# Fitting an antibody Fv to an archaeal RelE/ParE toxin

The target is an archaeal RelE/ParE family toxin from a type II toxin-antitoxin system. The site spans loops, strands and a helical stretch, mixing lysines and arginines with aromatic and aliphatic side chains.

Target sequence: MWELKETEEFEVQFHRLSGDIQERFEEQFKQVQEDPYSIGKPLGYKWFRELKNGGIRVYYLIYDEQVLVLFVGTSDKKNQQTVINIIKHNLKMFKDFIEKGEKKL

Starting Fv: VH: QVQLQQSGPELEKPGASVKISCKASGYTFTNANMNWVKQSHGKSLEWIGLIDPDDGETSYNQKFRGKATLTVDKSSSTAYMDLLSLTSEDSAVYFCARLEDYDNFRDYWGSGTPVTVSS VL: DIELTQSPAIMSASPGEKVTMTCSASSSVIAVHWYQQKSGTSPKRWIYDTSKLASGVPGRFSGSGSGNSYSLTISSVEAEDDATYYCQQALEDPLTFGSGTKVEIK

All structures and outcomes here are computational predictions, not measurements. Each binding change reflects how a model judges that mutant's interface.

Binder residues carry H: or L: for the heavy or light chain, while target residues have no prefix. Numbering is sequential along each chain. Each mutant is built on and compared with the baseline, the best design so far.

## The light-chain loops and CDR-H2

Problem: What does L:L91→P/L:E92→D do in CDR-L3?

Solution: It is expected to enhance affinity, and both swaps enter the baseline. The leucine lies against K88 and hydrogen-bonds to Y45 through its backbone, whereas proline settles against hydrophobic L43 and I84. L:E92 has no lasting partner, but the shorter aspartate hydrogen-bonds to Q81 and forms a salt bridge with K88. Heavy-chain salt bridges also rearrange, and neither swap can take sole credit.

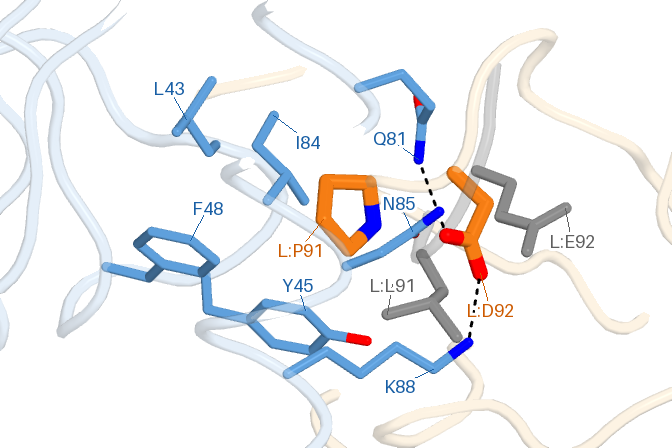
L:L91→P/L:E92→D near L43, Q81, I84 and K88, with old side chains gray, new ones orange and target residues blue. These views use one predicted model apiece and draw its polar contacts as dashes; the description keeps to bonds found in a majority of the models.

Problem: How does H:S59→T/L:D49→Y, in CDR-H2 and CDR-L2, fare?

Solution: The predicted effect is strongly negative, and the model finds no reliable binding arrangement. In the baseline, H:S59 only grazes K77, while L:D49 hydrogen-bonds to W47. Bulky tyrosine may disrupt that bond, though threonine's extra methyl could also matter.

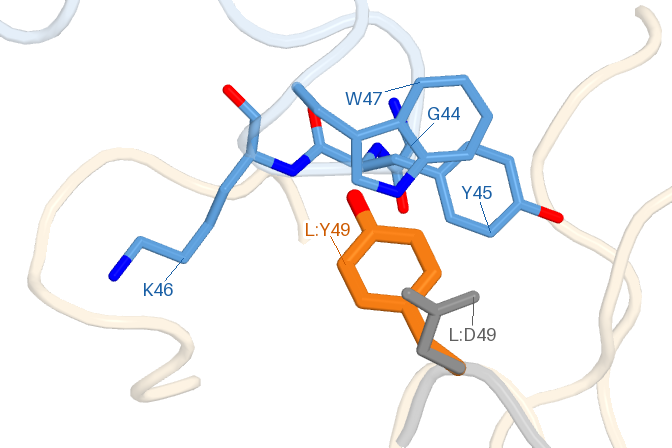
L:D49→Y with target G44, Y45, K46 and W47.

Problem: What follows from H:D55→E/L:D49→S in the same loops?

Solution: This mutant is far less likely to bind, by the model, which cannot place it with confidence. H:D55 normally pairs with K52, and L:D49 with W47. Glutamate keeps the charge but may overshoot, while serine may not reach the tryptophan.

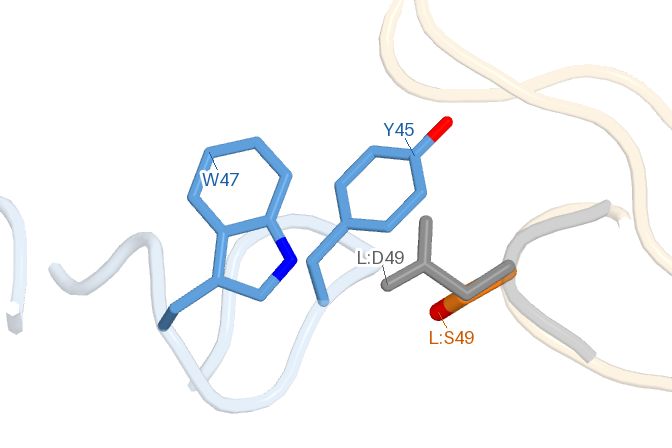
L:D49→S beside target Y45 and W47.

Problem: How does CDR-L1 respond to L:I30→L/L:A31→W?

Solution: Predicted affinity falls sharply, and no dependable complex emerges. L:I30 nestles among Y45, W47, K88 and L91, while L:A31 touches Y45 and hydrogen-bonds to it through the backbone. This close fit may leave little room for different branching or a large indole ring.

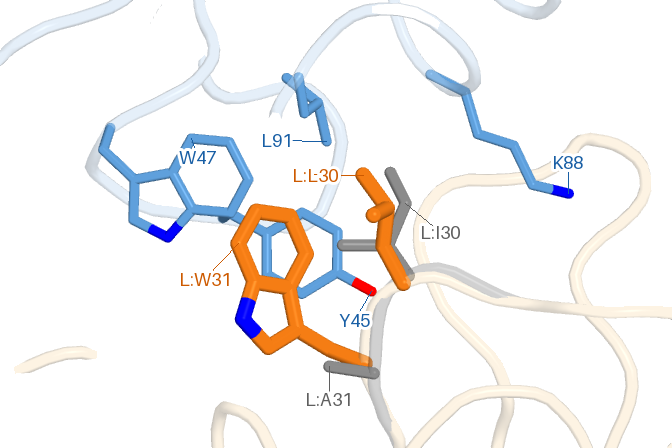
L:I30→L/L:A31→W with target Y45, W47, K88 and L91.

Problem: What happens when H:D55→E/L:D92→E lengthens acids in CDR-H2 and CDR-L3?

Solution: The pair is expected to reduce affinity greatly, and the binder's placement becomes uncertain. The aspartates form salt bridges with K52 and K88 respectively, and L:D92 also hydrogen-bonds to Q81. Since charge is unchanged, reach probably matters at one or both positions.

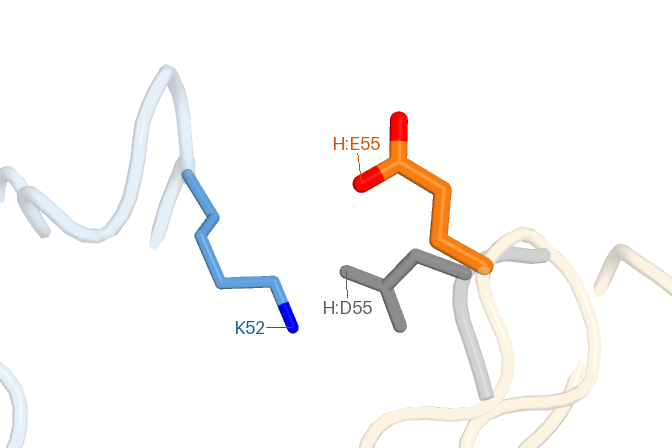
H:D55→E beside target K52.

## The aromatic residues of CDR-H3

Problem: What is the effect of H:F105→Y/L:V29→D, in CDR-H3 and CDR-L1?

Solution: The predicted effect is strongly negative, and the binder sits differently. H:F105 rests against K46, whereas tyrosine only skims G40, K41 and P42. L:V29 hardly meets K88, but aspartate engages K46 through packing, a salt bridge and a backbone hydrogen bond. These attractive local contacts apparently cannot make up for the altered overall fit.

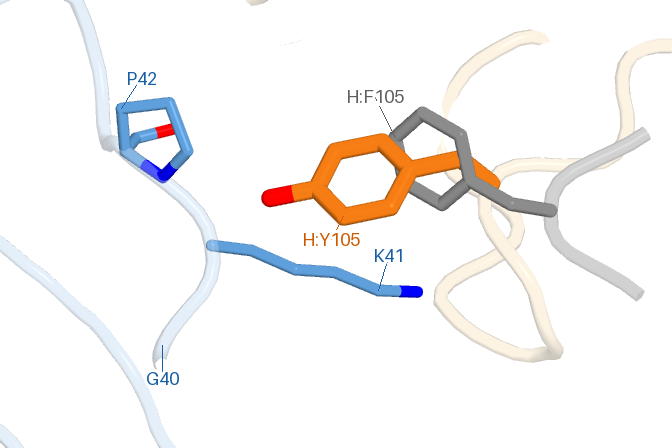
H:F105→Y with target G40, K41 and P42.

Problem: How does H:F105→L/L:I30→R fare in those loops?

Solution: Binding is much less likely, by the model, with no trustworthy structure to inspect. Leucine removes the flat ring lying on K46. Arginine puts a positive charge where isoleucine fits among Y45, W47 and L91, and nearby K88 might repel it.

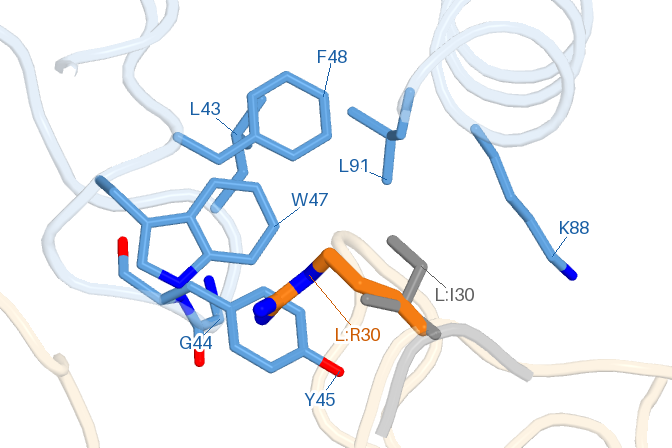
L:I30→R with target Y45, W47, K88 and L91.

Problem: What does H:Y102→F/L:D92→E do in CDR-H3 and CDR-L3?

Solution: Expected affinity drops steeply, leaving the complex unresolved. H:Y102 leans on P42, a contact phenylalanine could in principle keep. Disturbing the bonds from L:D92 to Q81 and K88 is a plausible cause, but the missing hydroxyl cannot be excluded.

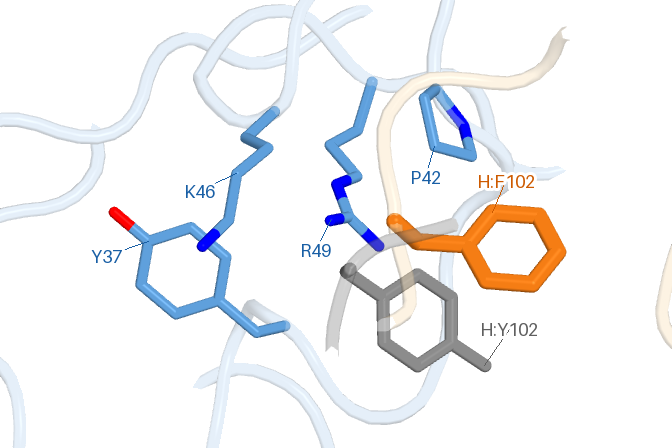
H:Y102→F with target Y37, P42, K46 and R49.

## The heavy-chain loops and the basic surface

Problem: What comes of H:D52→E/L:D93→Y, in CDR-H2 and CDR-L3?

Solution: The predicted effect is positive, and this mutant becomes the baseline. H:D52 forms salt bridges with K41 and K52. The longer glutamate reaches K52, R57 and K77, despite approaching the like-charged E50. At L:93, tyrosine keeps the backbone hydrogen bond to Q81 and adds packing against it. H:D54 also regains a salt bridge with K52, and H:S59 hydrogen-bonds to K77. Either swap could account for the gain.

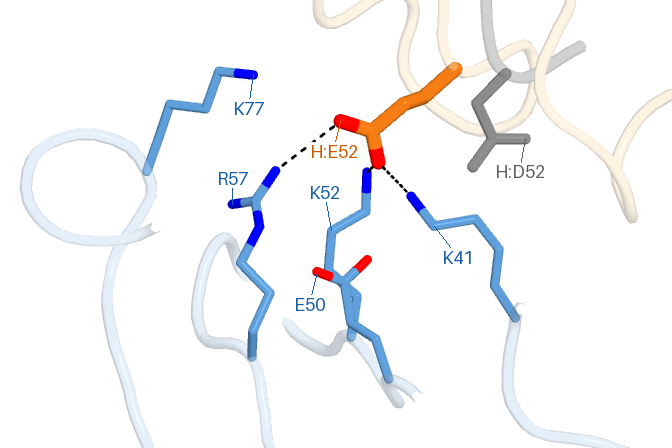
H:D52→E among target K41, E50, K52, R57 and K77.

Problem: How does H:Y102→N/L:Y93→R, in CDR-H3 and CDR-L3, fare?

Solution: This mutant is more likely to bind, by the model, and both swaps are carried forward. H:Y102 lies along I39 to P42. Asparagine instead meets Y37, keeps the backbone hydrogen bond to R49 and also bonds to it through its side chain. L:R93 only brushes L43, Q80 and Q81, and CDR-H2 loses some contacts with K52 and K77. The added bond to R49 may help, but the contacts do not fully explain the gain.

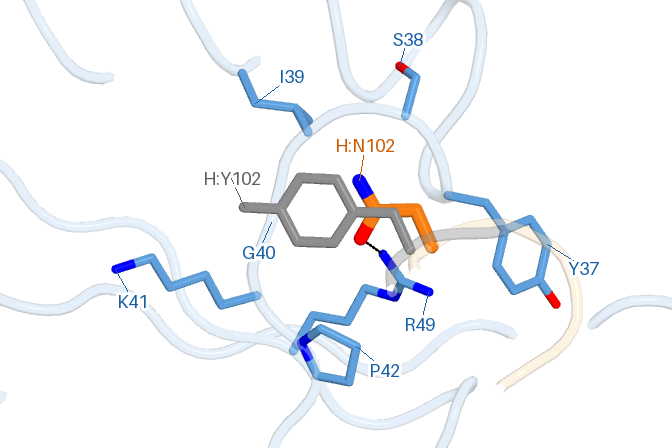
H:Y102→N with target Y37 to P42 and R49.

Problem: How does H:E52→S/H:E100→P, in CDR-H2 and CDR-H3, compare?

Solution: It is expected to reduce affinity greatly, and the model settles on no clear arrangement. Serine lacks the charge that pairs H:E52 with K52 and R57. Proline may also reshape the loop where H:E100 rests against P42.

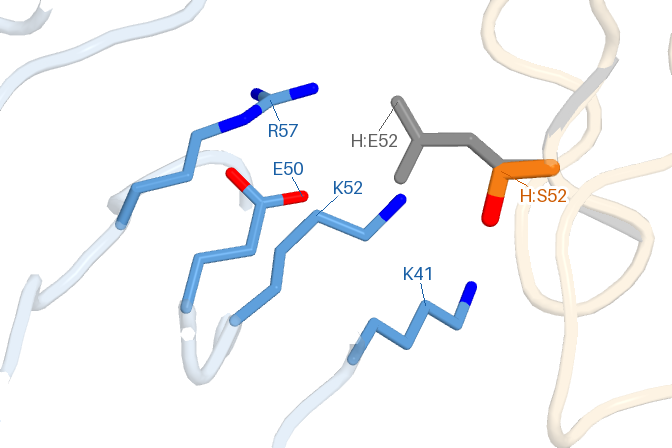
H:E52→S with target K41, E50, K52 and R57.

Problem: What does H:E100→S/H:D103→F do within CDR-H3?

Solution: The predicted effect is heavily negative, with no credible placement. In the baseline, H:E100 contacts P42 and H:D103 scarcely reaches K46. These modest contacts explain little, though removing acids may weaken attraction to a basic surface or alter the loop's shape.

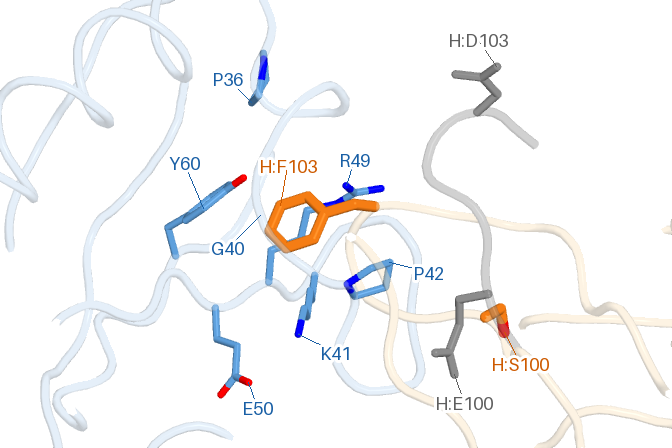
H:E100→S/H:D103→F near target K41, P42, R49 and E50.

Problem: What comes of H:E57→Y/H:E100→I, in CDR-H2 and CDR-H3?

Solution: By the model, binding is far less likely. H:57 trades its salt bridge with R57 for packing against K77, while isoleucine at H:100 still touches P42. Elsewhere, H:T58 loses its backbone hydrogen bond to K77, and H:F105 loses contact with G44 and Y45. Nonpolar packing seems a poor substitute for charge at one or both positions.

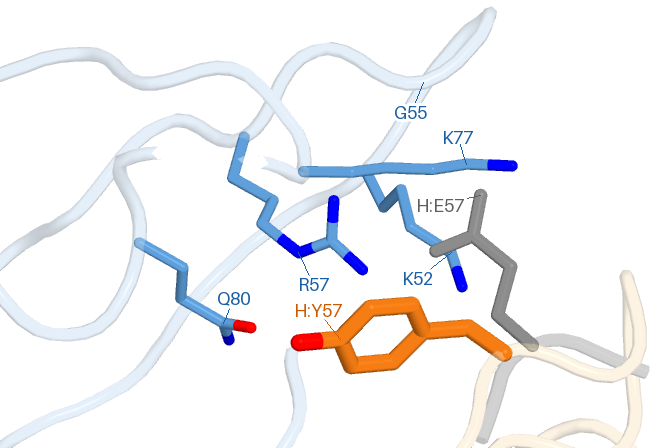
H:E57→Y with target K52, R57, K77 and Q80.

Problem: How does CDR-H2 respond to H:E52→L/H:D54→Y?

Solution: Modelled affinity is much lower, and the binding geometry is uncertain. H:E52 pairs with K52 and R57, and H:D54 with K41 and K52. Neither replacement can form salt bridges, which probably leaves this basic cluster poorly matched.

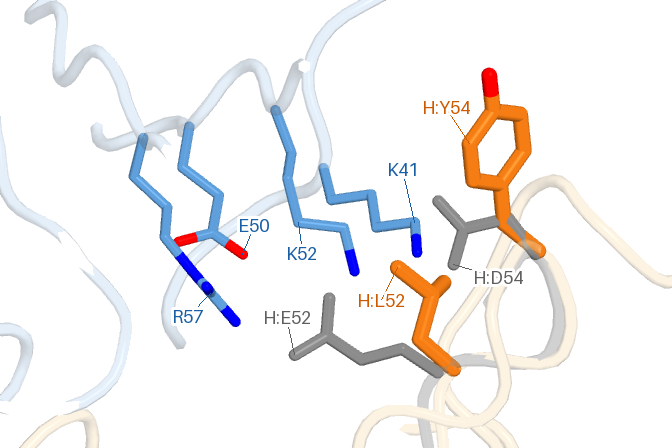
H:E52→L/H:D54→Y with target K41, E50, K52 and R57.

Problem: What is the effect of H:D55→R/L:D49→F, in CDR-H2 and CDR-L2?

Solution: The pair is expected to reduce affinity sharply, and it yields no convincing complex. Arginine reverses the charge facing K52, and phenylalanine cannot make aspartate's hydrogen bond to W47. Either loss could be responsible.

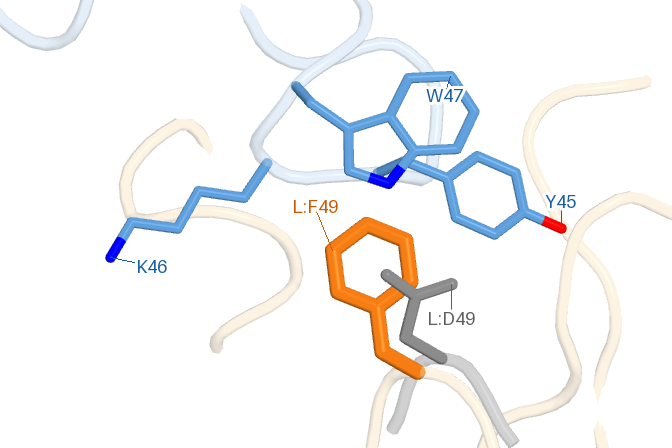
L:D49→F beside target Y45, K46 and W47.

## The whole interface

The best design carries H:D52→E/H:Y102→N/L:L91→P/L:E92→D/L:D93→R. By the model, it is far more likely to bind than the starting Fv, and its interface is predicted with confidence.

Final Fv: VH: QVQLQQSGPELEKPGASVKISCKASGYTFTNANMNWVKQSHGKSLEWIGLIEPDDGETSYNQKFRGKATLTVDKSSSTAYMDLLSLTSEDSAVYFCARLEDNDNFRDYWGSGTPVTVSS VL: DIELTQSPAIMSASPGEKVTMTCSASSSVIAVHWYQQKSGTSPKRWIYDTSKLASGVPGRFSGSGSGNSYSLTISSVEAEDDATYYCQQAPDRPLTFGSGTKVEIK

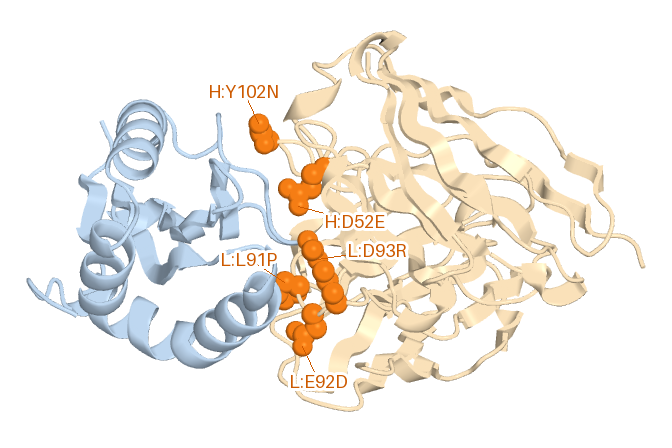
The whole final complex, with the target pale blue, the binder pale orange and side chains that differ from the start as orange spheres.

Because swaps always come in pairs here, preferences at single positions are inferences. The predictions favor an acidic CDR-H2, with H:E52, H:D54, H:D55 and H:E57 facing the cluster of K41, K52 and R57. In CDR-H3, they favor an acid at H:100 beside P42, a small amide at H:102 bonding to R49, and phenylalanine at H:105 along G44 to K46.

On the light chain, they favor compact nonpolar side chains: L:I30 and L:A31 against Y45, and L:P91 against I84. Short acids supply the polar contacts, L:D49 to W47 and L:D92 to K88.

The predictions argue against removing or reversing these negative charges, and against adding bulk or charge to CDR-L1. They also suggest matching each acid's length to its partner: glutamate at H:52, but aspartate at H:55 and L:92.